# Antibody replacements against a bacterial ATP synthase delta/epsilon protein

The target was a bacterial protein containing the N-terminal domain of the ATP synthase F1 delta/epsilon subunit. Its site combined strands, including an exposed strand edge, with neighboring loops.

Target sequence: MKKFKFELVGIEKNYLEEEIEALICETDLGEISILANHHPLITVVKKGEIKIKKNGEIQKILLPFDSILEVKENKARILTMFPI

Starting antibody Fv: VH: DVQLQESGPSLVKPSQTLSLTCSVTGDSIIIIISSWIRKFPGNRLEYMGYVILKGNTNYNPSLKSRISITRDTSKNQYYLDLNSVTTEDTATYYCANGPYVYWGQGTLVTVSA VL: DIVLTQSPATLSVTPGNSVSLSCRASQSVDDNLHWYQQKSHESPRLLIKYASTRASGIPSRFRGRGRGTRFRLSINSVETEDFGMYFCQQVATLSSTFGGGTKLEIK

Backbone model:
């Protein structure tokens, strides 16, 4: 399975950096899946459960707040705001 | 399913430090925010504080001078230390994740001489 | 601090009847309010997240509604397993706070 870089980024820190096969998350227009070499995209991801597929296995991540997904150059970044 | 479980002593003497561990098992999940809550006799619930993945913390101002919350992601554990306890700290202590979807069973800690 | 006031403190109901529990916030929390059930010697069970979304595995007889400062939890056709304490929690601030609870008991 082709892979791409996934980052979960806060205001001042990268919280997570992984090589993954898929990112599954919820947007205002419904569920989307991001695979390797996905077209560029910027969208809002709704708070709640998102999933990453890594080495054939699904791993959950609970986003406490709505976040911004940026996909470009074979990389997906979720930019999230945590209470400080 | 994801399971959280508190462990530590059930009896602590006044002026000592209360130390608890939260262990996370079950389905694979990345917990970004790890929290501690306590329930006093009389059913009042109090938010104590949290630690965020990679170490930032926020504490209830009423506890700020006495509380420390830390984590060890390699062990899938996080920890509560509450210093200088008094009988007023007798409560059931819970760990929970930040959006409060998963909670531990709770552990009763009694502070008495 | 955001204060949550729950009412009534105690609600007596015959199984099969429907009830509604109230939670009022001292300032707006938008939809950042959770509802929990807690039975003796158990952890809080998340019923409703973010005011109106049922948590996984929660029966459809539980329904949450509200936004801002006024929230309600409805239980249609109360079952014997539903008796216990119900709490609201605001998650809009770092120092998250809880209501004082409503006890649901058999009439």
């Amino acid at each position: 399975m082709k892979k791409f870089k996934f980052e979960l980024v806060g205001i001042e820190k990268n919280y997570l950096e992984e090589e993954i096969e898929a990112l599954i998350c919820e947007t205002d227009l419904g569920e989307i899946s991001i695979l390797a070499n996905h077209h560029p995209l910027i969208t809002v991801v709704k708070k709640g459960e998102i999933k990453i597929k890594k080495n054939g296995e699904i791993q959950k991540i609970l986003l406490p707040f709505d976040s911004i997904l940026e996909v470009k150059e074979n990389k997906a970044r979720i930019l999230t705001m945590f209470p400080i | 399913d994801v399971q959280l479980q508190e462990s530590g002593p059930s009896l602590v003497k006044p002026s000592q430090t209360l130390s608890l561990t939260c262990s996370v098992t079950g389905d694979s999940i990345i917990i970004i925010i790890s929290s501690w809550i306590r329930k006093f006799p009389g059913n009042r619930l109090e938010y104590m504080g949290y630690v965020i993945l990679k170490g930032n913390t926020n504490y209830n101002p009423s506890l700020k001078s006495r509380i420390s919350i830390t984590r060890d992601t390699s062990k899938n554990q996080y920890y509560l230390d509450l210093n200088s306890v008094t009988t007023e700290d007798t409560a059931t202590y819970y760990c929970a994740n930040g959006p409060y979807v998963y909670w531990g069973q709770g552990t009763l800690v009694t502070v008495s001489a | 601090d955001i204060v949550l006031t729950q009412s009534p403190a105690t609600l007596s109901v015959t199984p099969g009847n429907s009830v509604s529990l109230s939670c009022r916030a001292s300032q707006s929390v938008d939809d950042n309010l959770h509802w929990y059930q807690q039975k003796s010697h158990e952890s809080p069970r998340l019923l409703i997240k973010y005011a109106s979304t049922r948590a996984s595995g929660i029966p459809s007889r539980f329904r949450g509604r509200g936004r801002g400062t006024r929230f309600r939890l409805s239980i249609n056709s109360v079952e014997t397993e539903d008796f216990g304490m119900y709490f609201c929690q605001q998650v809009a601030t770092l120092s998250s706070t809880f209501g004082g609870g409503t006890k649901l008991e058999i009439k």

All structures and outcomes here were computed, with no measured affinities behind them. Binder residues carry HC (heavy chain) or LC (light chain), while unprefixed residues are the target's. Numbering is sequential along each chain.

Initially, CDR-H1 paired with the target's backbone at K60 and laid isoleucines against L8, L16, I61, L62 and P64. CDR-H2 met Y15, CDR-H3 met L62, and the light chain reached K47, P83 and I84. Each step was compared with the working design, the best so far.

## Step 1: HC I32K + LC N32E + LC L94F

These replacements made binding much less likely, by the model, and left no reliable pose. HC I32 had packed against L8 and I61, LC L94 against P83 and I84, while LC N32 only grazed K47. Placing charged lysine in a hydrophobic patch was a plausible cost, though it was not tested separately.

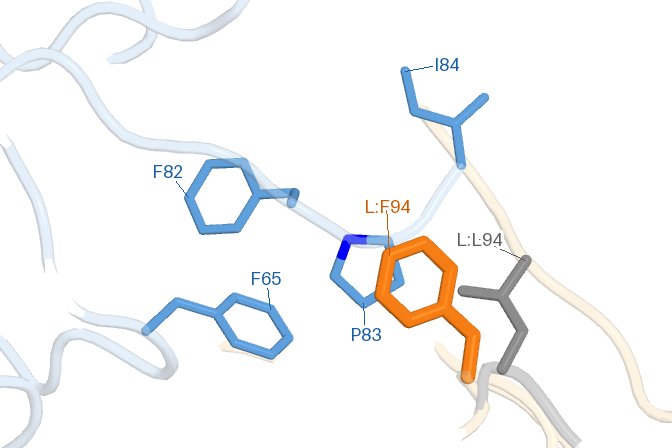
LC L94F overlaid on the earlier pose near F65, F82, P83 and I84, with the old side chain gray, the new one orange and target residues blue. Only one of the repeated predictions is pictured each time, with dashes for its possible hydrogen bonds; the description keeps to bonds found in a majority of the models.

## Step 2: HC Y50F

Predicted affinity was essentially unchanged, so the replacement was not kept. The tyrosine had only brushed P83 and I84, and phenylalanine made no lasting contact. The hydroxyl apparently contributed little.

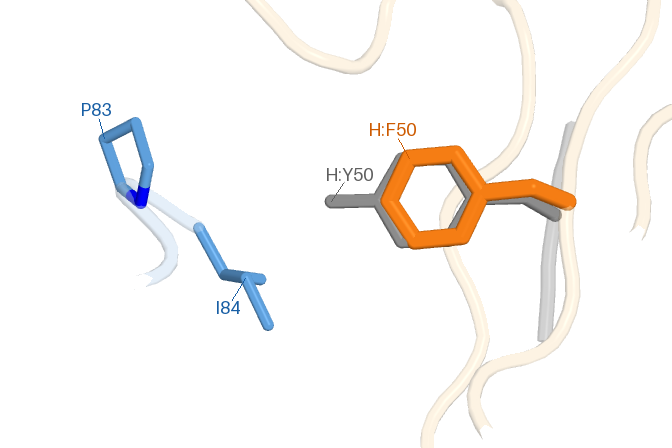
HC Y50F beside P83 and I84.

## Step 3: HC S28L + HC I29V + HC I32Y + HC L53I

The predicted effect was strongly negative. HC L28 kept the backbone bond to K60 but could not hydrogen-bond to Q59 as serine had, and the shorter HC V29 lost L62. HC Y32 added Y15 to its contacts, and HC I53 stayed on Y15. Elsewhere, HC I33 gained I84 and HC N56 lost its bond to K13. The new packing evidently did not compensate.

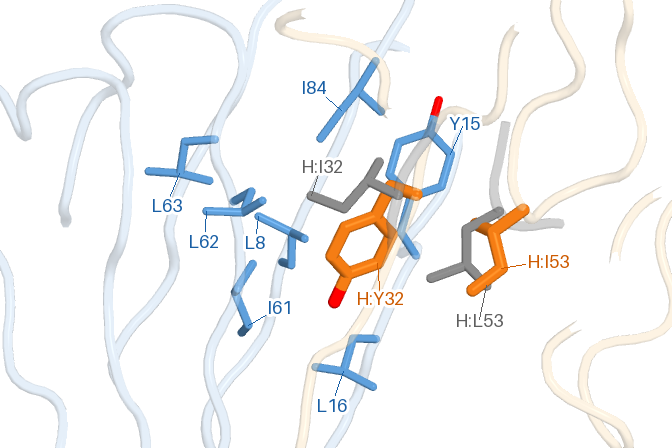
HC I32Y and HC L53I with L8, Y15, L16 and I61.

## Step 4: HC I52G + HC N56G + LC L94P

Predicted affinity fell, and the pose shifted. The glycines gave up packing on Y15 and the bond to K13, although HC G56 formed a backbone bond with I84. LC P94 met F65 and F82 in place of P83 and I84. CDR-H1 gained contacts, but the HC S28 bond to Q59 and the LC D31 salt bridge with K47 disappeared, leaving no single clear cause.

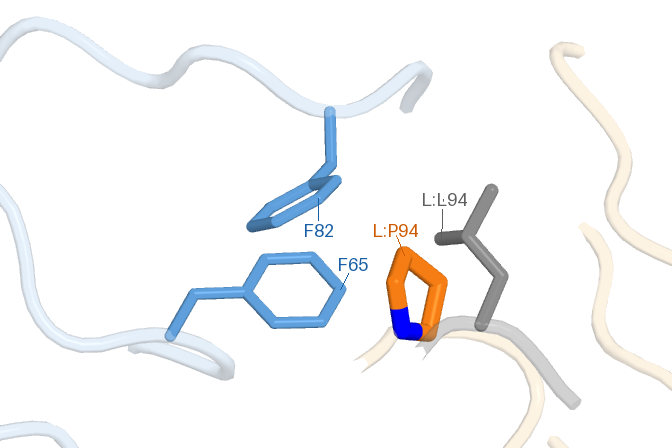
LC L94P near F65 and F82, with the old binder overlaid on the new pose.

## Step 5: HC I52G + HC N56G + HC P99N + LC T93S

This set was predicted to destabilize the complex severely, and no dependable pose emerged. It removed the side chains that had met Y15 and K13, and swapped HC P99, which had rested on L62, for a polar, more flexible residue. LC T93 had made no regular contact. Loosening two loops together may have been too costly.

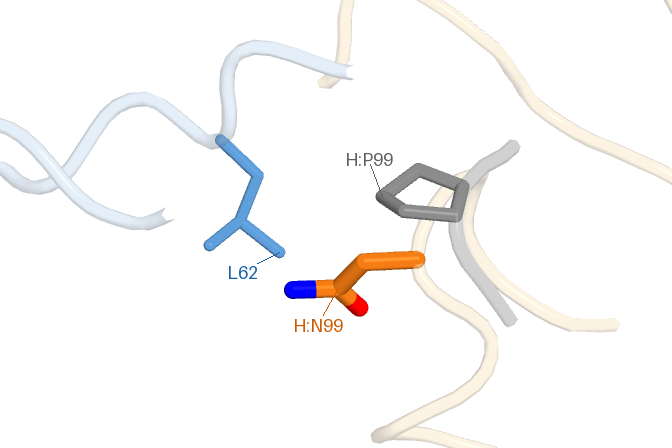
HC P99N near L62, overlaid on the earlier pose.

## Step 6: LC Y50I

The variant was inferior by the score. Tyrosine had packed against K47, whose long side chain can lie along an aromatic ring, whereas isoleucine found no stable partner. The pose moved, shedding the K47 salt bridge and CDR-H2 contacts with Y15 and K13. The ring seemed to help position this version of the binder.

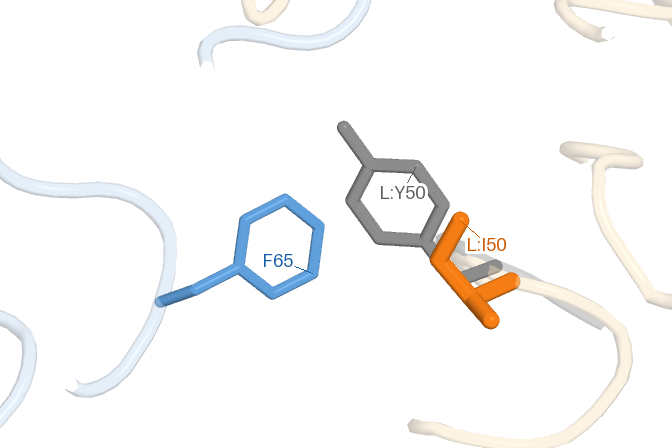
LC Y50I with F65, the old binder overlaid on the new pose.

## Step 7: HC I29F + HC Y50R + LC L94F

Predicted affinity fell sharply, and the binder could not be placed with confidence. Rigid rings replaced the aliphatic side chains that had met K60 and L62 (HC I29) and P83 and I84 (LC L94). Arginine also brought a charge to a position bordering the latter pair. Crowding or charge could have been responsible.

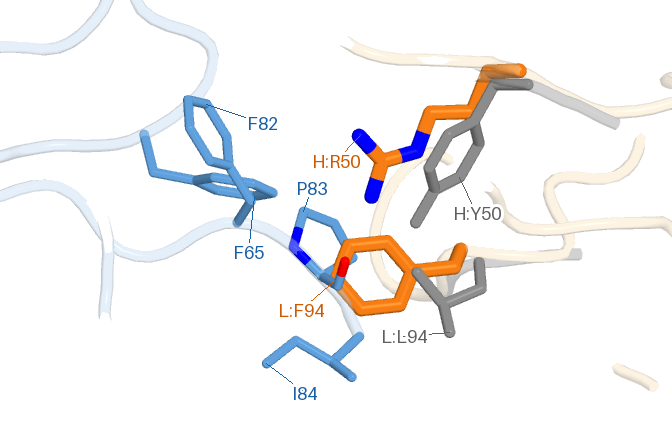
LC L94F and HC Y50R near F65, F82, P83 and I84, overlaid on the earlier pose.

## Step 8: HC I32Y

By the model, this single replacement made binding far less likely, and it yielded no trustworthy pose. Isoleucine had fitted against L8 and I61. Tyrosine had found a place there in step 3, but that variant also fared badly. Together with step 1, this suggested a preference for a compact, nonpolar side chain.

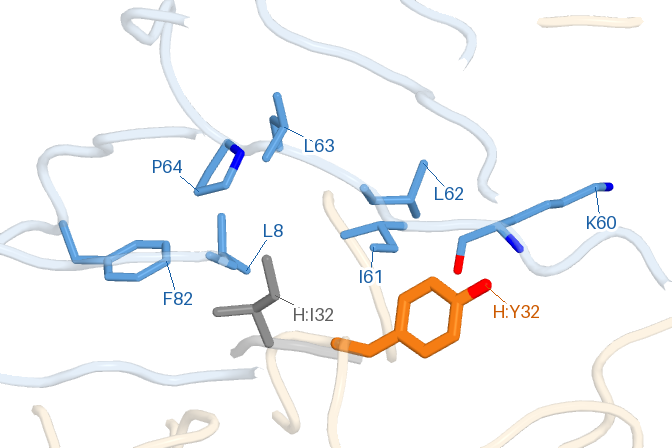
HC I32Y among L8, I61 and P64, overlaid on the earlier pose.

## Step 9: LC D31Y

The predicted effect was negative. Aspartate had formed a salt bridge with K47, which the neutral tyrosine hardly reached. New CDR-H1 contacts with L62, L63 and P64 apparently did not offset the exchange.

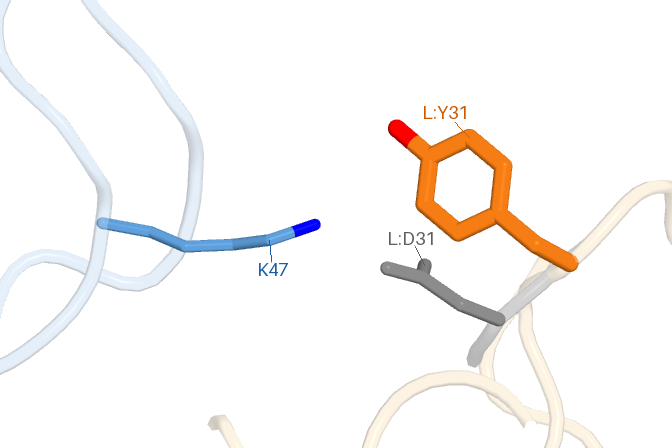
LC D31Y beside K47.

## Step 10: LC D31W

With tryptophan, predicted affinity fell steeply. The salt bridge again vanished, and the larger ring held no consistent target contact. Both aromatics had lost the same charge, so the heavier penalty may have reflected bulk, though the contacts did not show why.

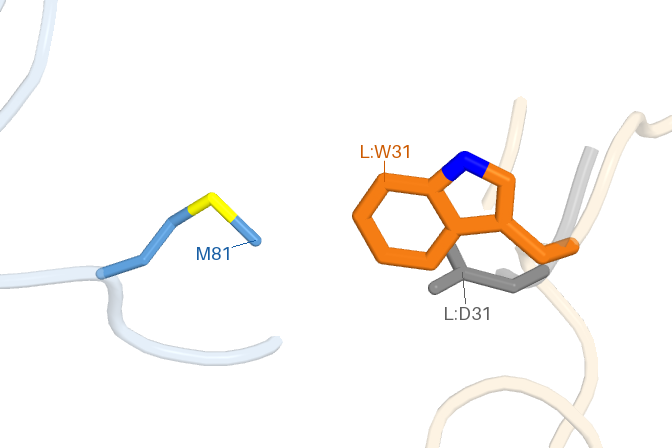
LC D31W with M81, the old binder overlaid on the new pose.

## Step 11: HC S28Y

Tyrosine was predicted to destabilize the complex. The backbone bond with K60 survived, but packing replaced serine's hydrogen bond to Q59, and HC I30 lost its own contact with Q59. As with leucine in step 3, a larger side chain seemed a poor substitute for a small polar one.

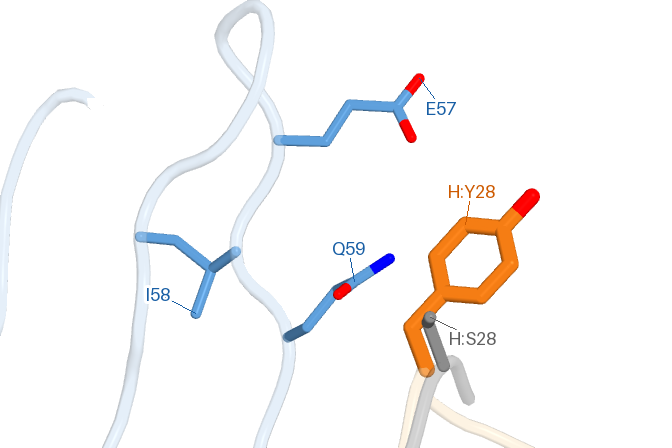
HC S28Y beside E57, I58 and Q59.

## Step 12: HC G98P

Predicted affinity rose, and this variant became the working design. Glycine had made no persistent contact, whereas proline packed against P64. HC I32 also reached P64, HC P99 reached K47, and HC I30 added a backbone bond with L62. Proline probably supplied nonpolar surface while stiffening CDR-H3. The LC D31 salt bridge was lost, so it was not indispensable in this arrangement.

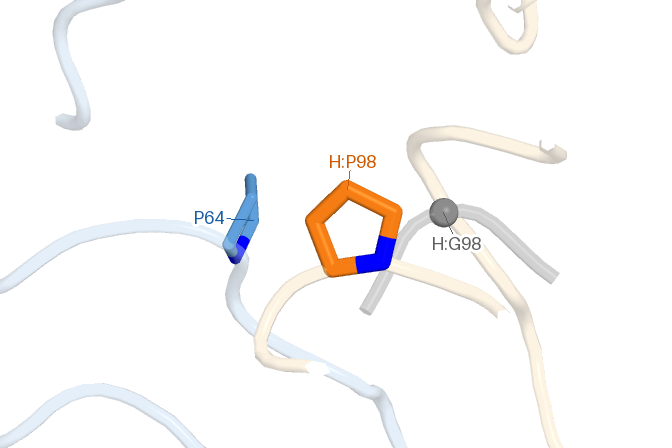
HC G98P beside P64.

## Step 13: LC L94P

The predicted effect was neutral, and leucine stayed. In the working design it now lay against F65, while proline touched both F65 and F82. Proline can sit well against aromatic rings, but the extra contact brought no clear benefit.

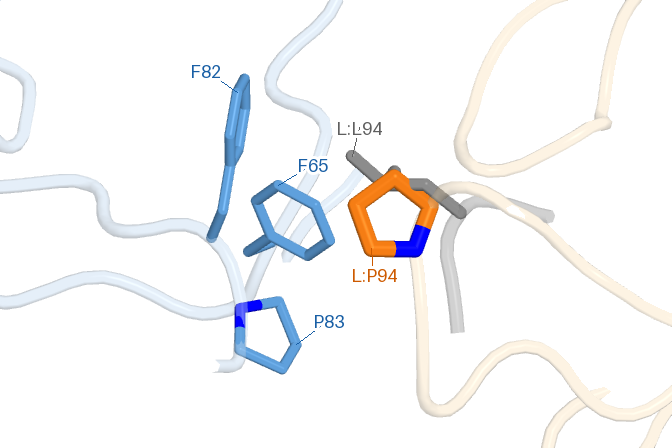
LC L94P with F65, F82 and P83.

## Step 14: HC I30Y + HC I33M + HC P99Y

This combination was far inferior by the score and had no convincing pose. All three original residues were well engaged: HC I30 with L16, Q59 and I61, HC I33 with P64, F65 and F82, and HC P99 with K47, G48 and L62. Two large rings and a flexible methionine may have disrupted that close fit.

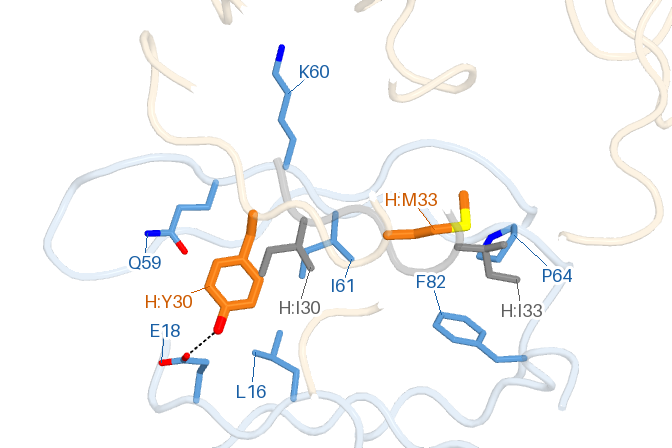
HC I30Y and HC I33M near L16, I61, P64 and F82, overlaid on the earlier pose.

## Step 15: HC I52L + LC V91I + LC L94P

The predicted effect was positive, and all three were carried forward. HC I52 had only skimmed Y15, whereas leucine packed against E12. HC L53 and HC K54 gained backbone hydrogen bonds to E12, though the latter lost K13, and HC S28 gained one to Q59. LC I91, like valine, scarcely touched K47, and LC P94 again added F82. Since that proline alone had been neutral, a better-seated CDR-H2 was a plausible but unproven explanation.

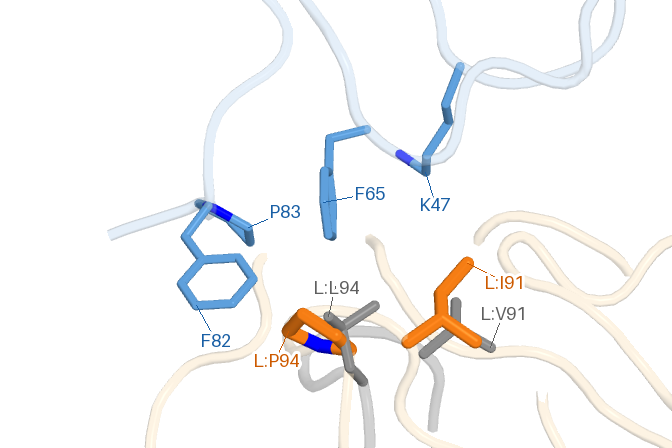
LC L94P and LC V91I with K47, F65, F82 and P83.

## Step 16: HC N56G

Predicted affinity held about level, and glycine was not adopted. Asparagine had packed against E12 and bonded to it through both backbone and side chain, while glycine made only a glancing contact. The contacts did not explain why this loss cost so little.

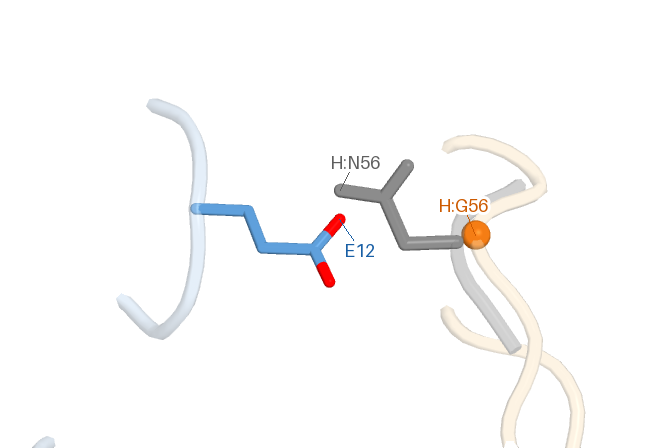
HC N56G beside E12.

## Step 17: HC N56I + LC Y50I + LC S52T + LC A92S

These replacements were predicted to stabilize the complex and entered the working design. HC I56 gave up the side-chain bond to E12 but kept the backbone bond and packing. HC L52 gained I11, and HC I31 gained L62. LC T52 remained without a steady partner, and LC S92 remained marginal to F65 and P83. Unlike in step 6, LC I50 kept the K47 contact, suggesting that its fit depended on context. No single replacement could be credited.

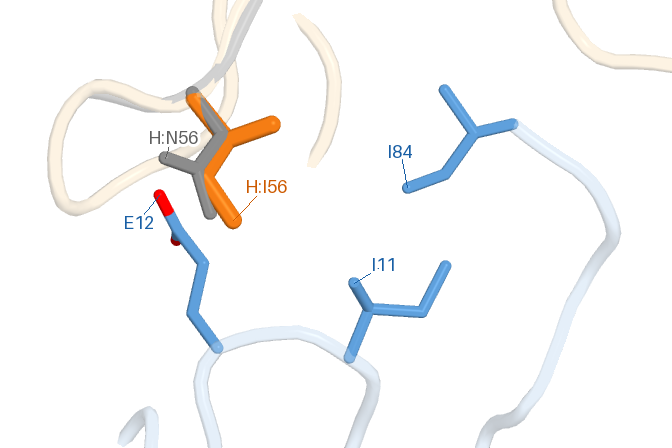
HC N56I with I11, E12 and I84.

## Step 18: HC I33T + HC G55S + HC V101A + HC Y102S

The predicted effect was severely negative, with no credible pose, and the set was discarded. HC I33 had packed against P64 and F82, while HC Y102 had bonded to E49 and covered L62. Smaller polar residues probably could not replace that surface. HC G55 had bonded to E12 through its backbone, a geometry serine might have strained, and HC V101 had only lightly met L62.

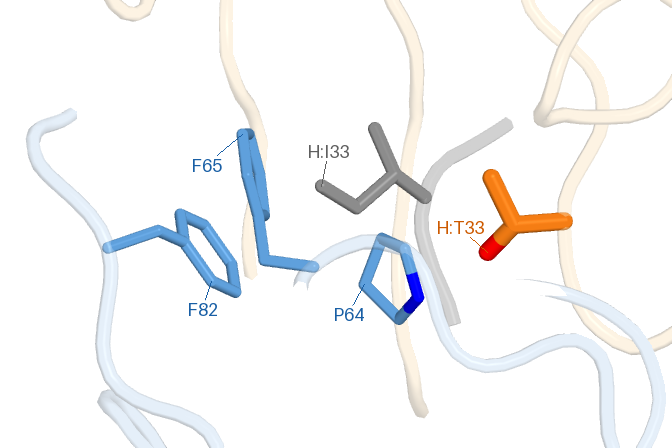
HC I33T near P64, F65 and F82, overlaid on the earlier pose.

## The final design and the target's preferences

The best design came from step 17 and was far superior to the start by the score, with a confidently modelled interface. It carried HC I52L + HC N56I + HC G98P + LC Y50I + LC S52T + LC V91I + LC A92S + LC L94P.

Final sequence: VH: DVQLQESGPSLVKPSQTLSLTCSVTGDSIIIIISSWIRKFPGNRLEYMGYVLLKGITNYNPSLKSRISITRDTSKNQYYLDLNSVTTEDTATYYCANPPYVYWGQGTLVTVSA VL: DIVLTQSPATLSVTPGNSVSLSCRASQSVDDNLHWYQQKSHESPRLLIKIATTRASGIPSRFRGRGRGTRFRLSINSVETEDFGMYFCQQISTPSSTFGGGTKLEIK

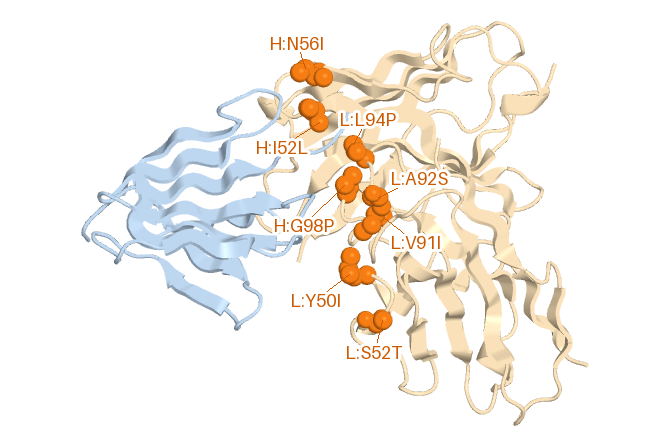
The final complex, with the target pale blue, the binder pale orange and side chains differing from the start as orange spheres.

The predictions favored a CDR-H1 paired with the backbone of K60 and L62, with acidic HC D27 facing K60 and small, polar HC S28 bonding to Q59. Isoleucines at HC 29–33 covered the hydrophobic surface formed by L8, L16, I61, L62, P64 and F82. Proline at HC 98, against P64, was the only gain traced to one replacement.

Around this core, the favored design offered CDR-H2 backbone hydrogen bonds to E12, with aliphatic HC L52 and HC L53 against I11 and Y15. HC P99 and HC Y102 covered L62, the tyrosine also bonding to E49. LC I50 lay against K47, and LC P94 against F65, F82 and P83. HC 56 tolerated varied side chains in the later designs, and HC 50 did not need its hydroxyl.

The predictions disfavored tyrosine at HC 28 or HC 32 and large aromatics at LC 31. Less certainly, because they were tested only in groups, they also argued against charge or added bulk in the CDR-H1 isoleucine run, phenylalanine at LC 94, and trimming the side chains that covered L62 and P64.